Engineer: The binder covers a sheet of strands on the ATP synthase epsilon chain of an Acidobacteriota bacterium, along with nearby loops and part of a helix.

The target is: MADQLPTKFRLTVVTRERKIVETDAVETVLPASDGEIGVLPGHAPLLTSLKVGIMRYRTNGEGQSLVLSWGFAEILPERVIVMAETAHLAQEIDPAAAEAERLAAEKELAYLSSHDPEFAVVEGRLEESVAMINVHRGI

The starting minibinder, 89 residues long, is: MRRVEKEIELSDGLILTVIYEEEDGISRLRVESEEGIEMVFEVDFEGGKLKPLKLPNIETEPLENLVLAATALARQQRYILDEIREELR

The two are predicted to dock like this:
Amino acid sequence: MADQLPTKFRLTVVTRERKIVETDAVETVLPASDGEIGVLPGHAPLLTSLKVGIMRYRTNGEGQSLVLSWGFAEILPERVIVMAETAHLAQEIDPAAAEAERLAAEKELAYLSSHDPEFAVVEGRLEESVAMINVHRGI
Amino acid sequence: MRRVEKEIELSDGLILTVIYEEEDGISRLRVESEEGIEMVFEVDFEGGKLKPLKLPNIETEPLENLVLAATALARQQRYILDEIREELR
Repeated sequence: MADQLPTKFRLTVVTRERKIVETDAVETVLPASDGEIGVLPGHAPLLTSLKVGIMRYRTNGEGQSLVLSWGFAEILPERVIVMAETAHLAQEIDPAAAEAERLAAEKELAYLSSHDPEFAVVEGRLEESVAMINVHRGI
Repeated sequence: MRRVEKEIELSDGLILTVIYEEEDGISRLRVESEEGIEMVFEVDFEGGKLKPLKLPNIETEPLENLVLAATALARQQRYILDEIREELR
């Protein structure tokens, strides 16, 4: 049924406060927990968990990047919904602030056991800050 | 069937009931709230991960509470699974 193959999908990225991205996209790469997932229009239904990392998407030739924290994604043939605790567009990120946060998180981790409930939270902050430092280094 | 039930209080006072069940060799985690949020996950104890099987319809649920619940689970999944595993011992 060739007439039913989509050429783009509706991409929505939401946090608790608001929708950060809402656009038609032709491609996205998600930081899924088991590795990056490339999504094109018409992708089979998939639910996946996300790890802290860099998400990329492309509209009509324009590539965009953002840093996501913990969340989930619902992938459908014509729609992708990403739910994340935080999301930061690459152009909104201050690298000096990200470096300061990286150093703070490393210092906090030095005093935590991997069995402390706070460990995962601080580790996520570290991973997020590293992603923020790296997001401008390219695809 | 082994079963563990826990409550998790999130920011803004949202309370999630987390229900772990093993049945017919299948390990699942159901998460519910009084507000009607329902999520279902397959459990990977060794990886410390929850793999979503059912998420609420974003178009019919309050977005703020849905996202809060889902992201809290994603952030804390290893800790939650470690506690469940300890209780099953």

How do they meet?

Analyst: The binder's helix lies across target W70, F72 and M83, with R16 and E85 alongside. Its fifth strand and the following loop reach target S33, L47 and I81. All structures and binding effects here are predictions, not measurements, and may be mistaken. Each round modifies the reference, the best design so far, and swaps carry forward only if the variant beats it.

Engineer: Does L50Q leave the binder's affinity intact?

Analyst: No, predicted affinity drops sharply. Binder L50, on the fifth strand, only grazes target S49 and F72, yet with glutamine the binder cannot be placed reliably. Leucine may support the binder's own fold, since such light contact hardly explains the loss.

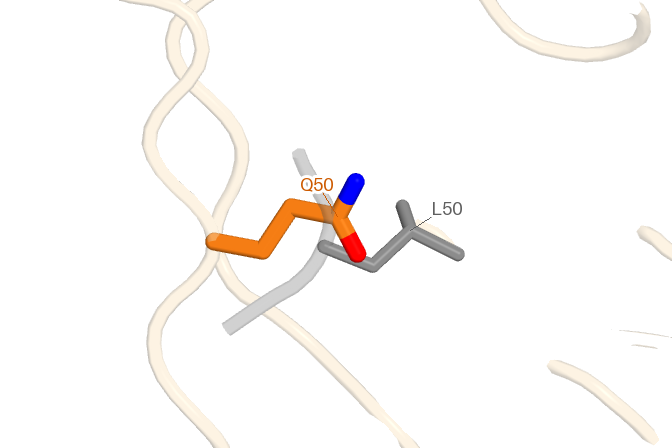
L50Q overlaid on the earlier pose, with the old side chain gray and the new orange; target residues, blue in other close-ups, are too distant to appear. These views use one predicted model apiece and draw its polar contacts as dashes; the text counts only contacts that most of the models share.

Engineer: Which direction does affinity move with T17H and R75K?

Analyst: Upward in the prediction, making this the reference. Binder position 17, on the second strand, has no stable target contact either way. On the helix, K75 keeps arginine's packing against target W70, E85 and V121 and its salt bridge to E85. The contacts don't reveal which swap helps.

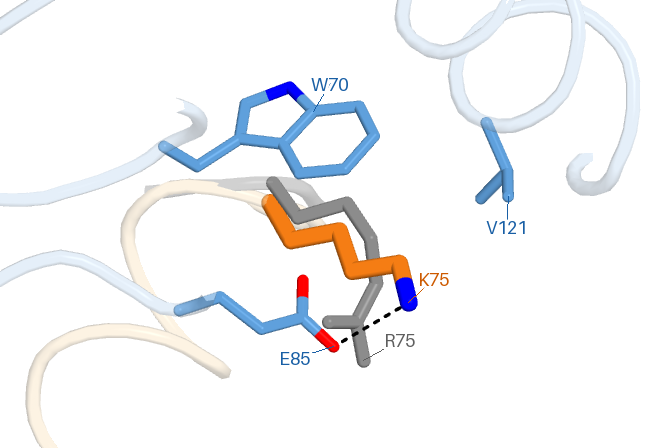
R75K with target W70, E85 and V121.

Engineer: Do L50M and A70M leave binding intact?

Analyst: No, they are predicted to impair it severely. Binder M50 brushes target S49 but no longer F72. On the helix, M70 adds target M83 to alanine's contact with F72. It may crowd a close fit, though either swap could be responsible.

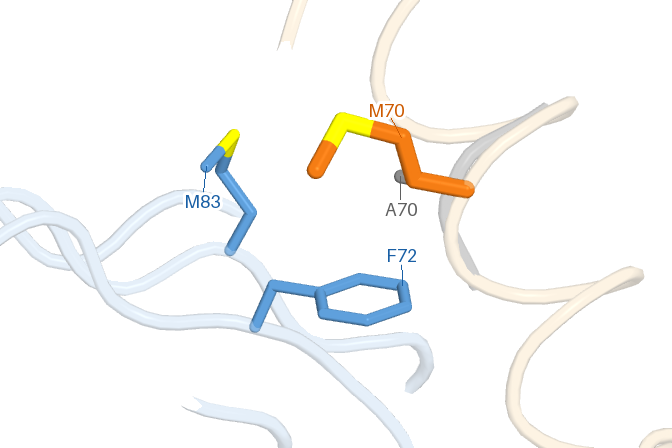
A70M with target F72 and M83.

Engineer: Does affinity hold with A74K?

Analyst: No, computed affinity falls steeply. A74, on the binder's helix, nestles against target W70, G71 and F72. Lysine loses G71, and neighbouring binder K75 loses target V121. A long, charged side chain probably cannot fit where the methyl group sits.

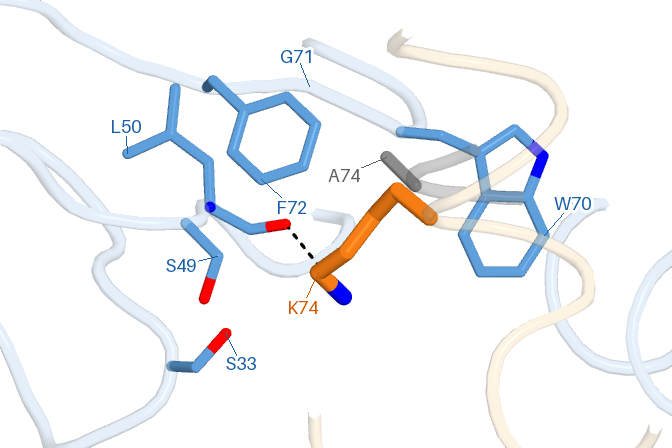
A74K with target S33, S49, W70, G71 and F72.

Engineer: Which way does L63Q move affinity?

Analyst: Upward, as modelled, so Q63 joins the reference. Leucine in this binder loop rests against target V14, whereas glutamine only skims it, and binder I58 gains contact with target M83. The polar side chain may let the loop settle differently.

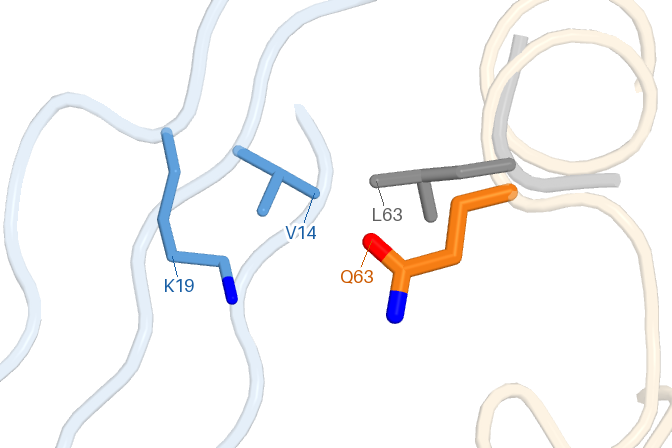
L63Q with target V14 and K19.

Engineer: Is binding preserved with D12S and L53W?

Analyst: No, predicted binding weakens. Binder D12, in a loop, forms a salt bridge with target R16 that neutral serine cannot make. On the fifth strand, W53 has as little contact with target L47 as leucine does. Binder K49 gains a hydrogen bond to the backbone of target S33, but the lost charge pair may outweigh it.

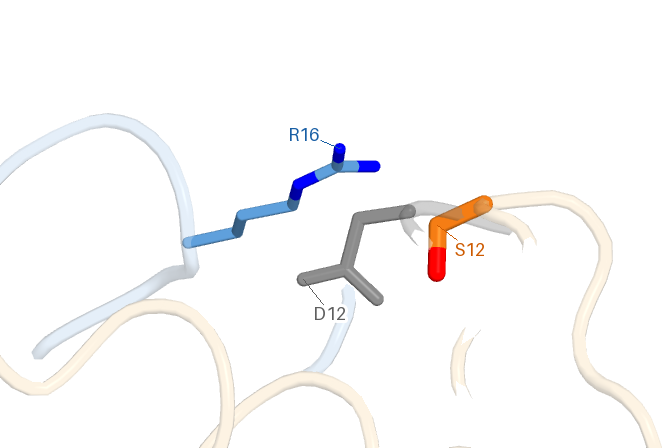
D12S with target R16.

Engineer: Does A74M leave affinity intact?

Analyst: No, a large drop is predicted. Methionine keeps target F72 but loses W70 and G71. Since it is uncharged and fares poorly just as lysine does, size looks like the problem at this helix position.

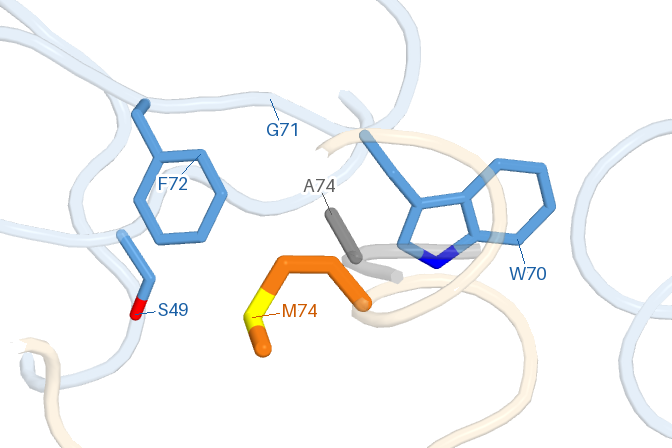
A74M with target S49, W70, G71 and F72.

Engineer: Where does affinity go with D12E and L55V?

Analyst: Downward, by prediction. Binder E12 keeps the negative charge but loses the bridge to target R16 and lies near target E85, which may repel it. In the loop after the fifth strand, the smaller V55 still contacts target L47. Neither swap is isolated.

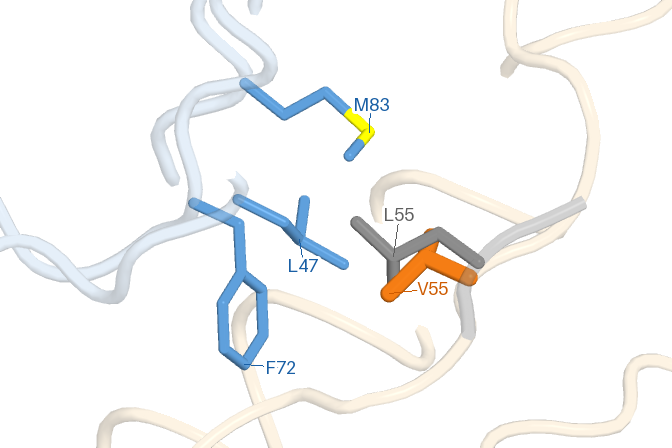
L55V with target L47, F72 and M83.

Engineer: Do Q63M and K75I leave binding intact?

Analyst: No, modelled binding is much weaker. Binder M63 restores packing against target V14, while I75 keeps target W70 and E85 but loses V121 and the salt bridge. Binder T71 gains a hydrogen bond to E85, yet that acid probably misses its positive partner. The loop swap may also contribute.

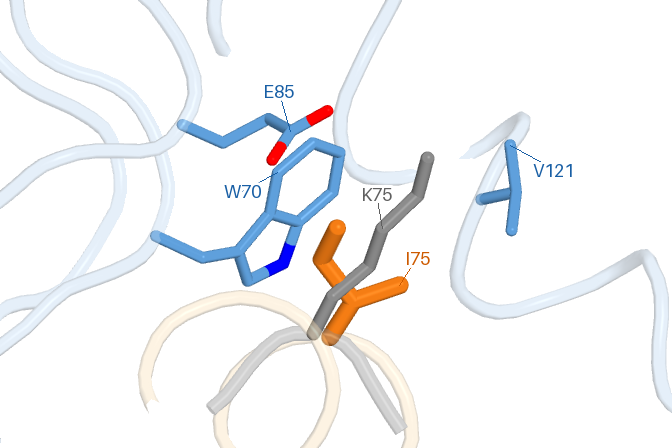
K75I with target W70, E85 and V121.

Engineer: Is affinity maintained with T71S and K75R?

Analyst: No, it is expected to fall a long way. On the binder's helix, serine lacks threonine's methyl group and loses target A84, keeping E85. R75 still bridges to target E85 and touches W70, but loses V121. Thinner packing at both positions could explain it.

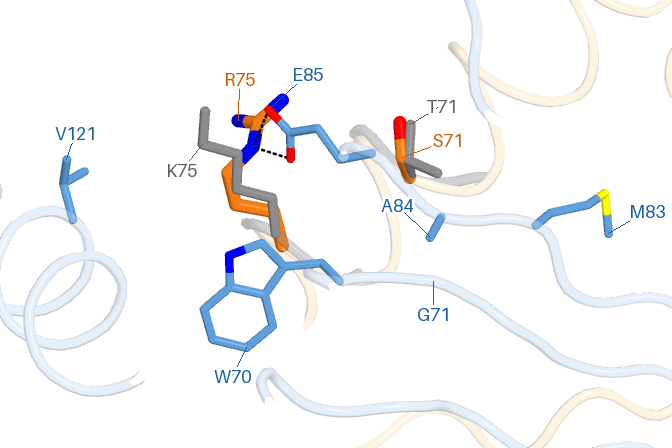
T71S and K75R with target W70, G71, M83, A84, E85 and V121.

Engineer: Which direction does affinity take with I58Y?

Analyst: Neither; predicted affinity stays about level, and the reference keeps isoleucine. In this binder loop, tyrosine retains target I81 and trades M83 for V14, apparently an even exchange of hydrophobic contacts.

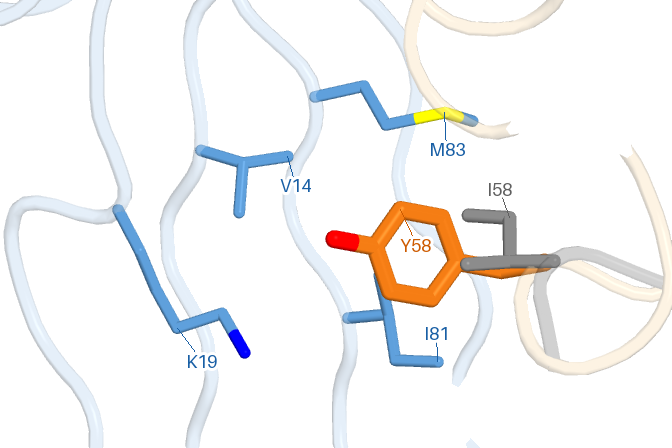
I58Y with target V14, K19, I81 and M83.

Engineer: Does binding hold with L50S and V67H?

Analyst: No, it suffers heavily in the prediction. Binder S50 loses the light touch on target F72. On the helix, H67 adds target V14 to valine's T15, R16 and M83. Binder P62 now meets target R16, E17 and R18, while binder D12 loses its bridge to R16. Histidine may displace its neighbours, but losing L50 could be enough.

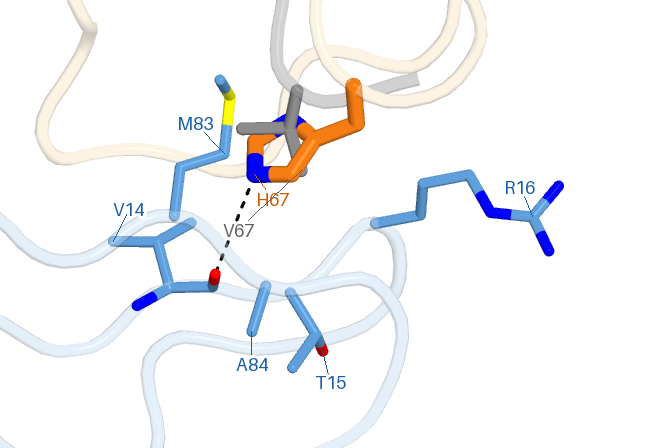
V67H with target V14, T15, R16, M83 and A84.

Engineer: Do L50N and L55W leave affinity intact?

Analyst: No, computed affinity plunges. Binder W55 reaches beyond target L47 to F72 and M83, and binder L73 also gains F72. However, N50 only grazes target L47, binder P52 loses target T48 and F72, and D12 loses its salt bridge. The fifth strand seems to shift, so tryptophan itself may not be at fault.

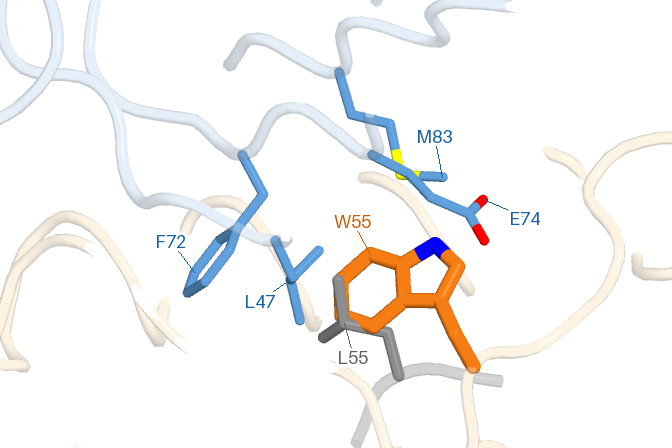
L55W with target L47, F72, E74 and M83.

Engineer: Which way does affinity move with K49E and L55F?

Analyst: Upward, as predicted, and both enter the reference. Binder F55 spans target L47, F72 and M83, where leucine meets only L47; an aromatic ring plausibly suits this hydrophobic patch. On the fifth strand, E49 gives up lysine's salt bridge to target D34, now a nearby like charge, but hydrogen-bonds to target S33 and S49.

Binder I58 and E59 gain backbone hydrogen bonds to target R79, and binder E61 pairs with target K19. Meanwhile, D12 loses its bridge to target R16, and I58 loses target M83. Neither swap can take sole credit.

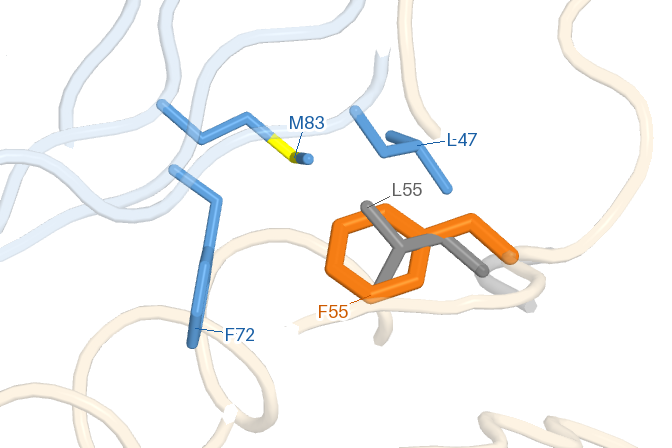
L55F with target L47, F72 and M83.

Engineer: Do E49P and L53I leave binding intact?

Analyst: No, predicted binding is far poorer. Binder P49 rests against target S33 and D34 without glutamate's hydrogen bonds, and I53 loses a faint contact with target L47. Binder P52 leaves target T48 and F72, although binder E64 gains a bridge to target R16. Proline may distort the strand.

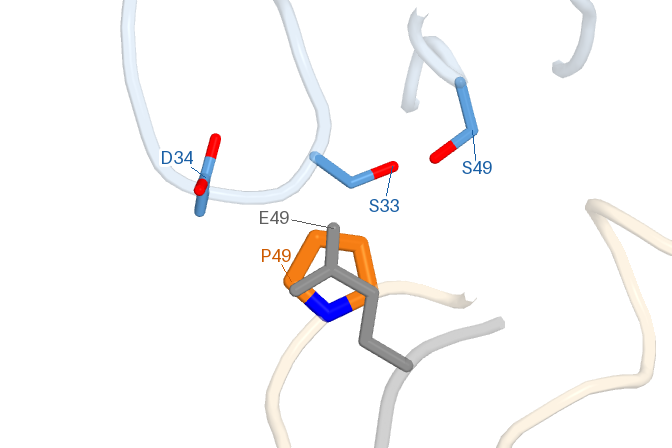
E49P with target S33, D34 and S49, the old binder overlaid on the new pose.

Engineer: Does affinity hold with K54I and L68D?

Analyst: No, modelled affinity drops greatly. Binder position 54, on the fifth strand, skims target L47 either way. On the helix, D68 keeps leucine's contact with target R16 and adds a salt bridge. Binder D12 also bridges to R16, and L73 gains target F72. But binder P62 and A70 lose target M83, and E49 loses its hydrogen bond to target S49. The new charge pairs apparently don't repay those losses.

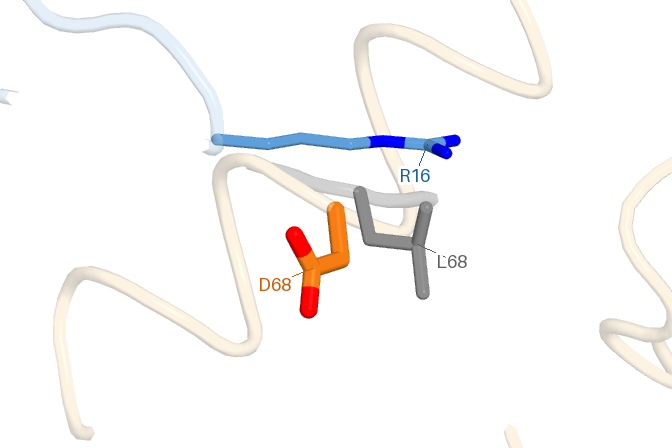
L68D with target R16.

Engineer: Which design ranks highest overall?

Analyst: The reference from round fourteen, carrying T17H, K49E, L55F, L63Q and R75K. It is predicted to bind far better than the start.

Its sequence is: MRRVEKEIELSDGLILHVIYEEEDGISRLRVESEEGIEMVFEVDFEGGELKPLKFPNIETEPQENLVLAATALAKQQRYILDEIREELR

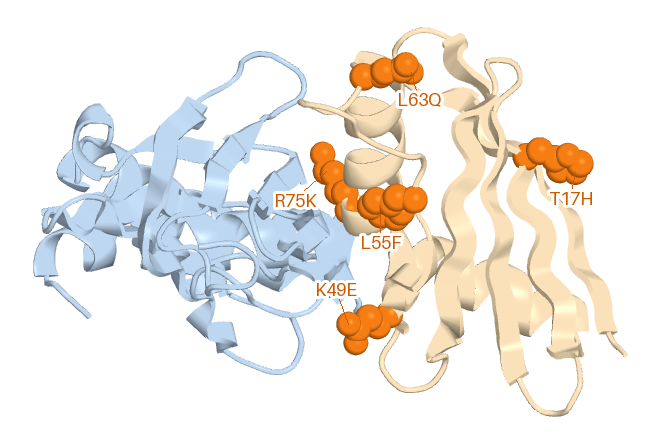
The final complex, with the target pale blue, the binder pale orange and side chains that differ from the start as orange spheres.

Engineer: What does this target want from a binder?

Analyst: The predictions favor hydrophobic cover over target L47, F72 and M83, supplied by binder P52, F55, V67 and A70, with a small alanine at 74 against target G71. Around that core, they favor binder K75 and T71 beside target E85, L68 against target R16, and hydrogen bonds from E49 to target S33 and S49. Binder position 63 does better with glutamine than leucine, and 58 accepts isoleucine or tyrosine.

They argue against bulk at binder 74 and against replacing L50, despite its slight contact. More tentatively, because those swaps come in pairs, they disfavor larger residues at 67 and 70, proline at 49, an uncharged 75, and salt bridges gained at the expense of packing against target M83.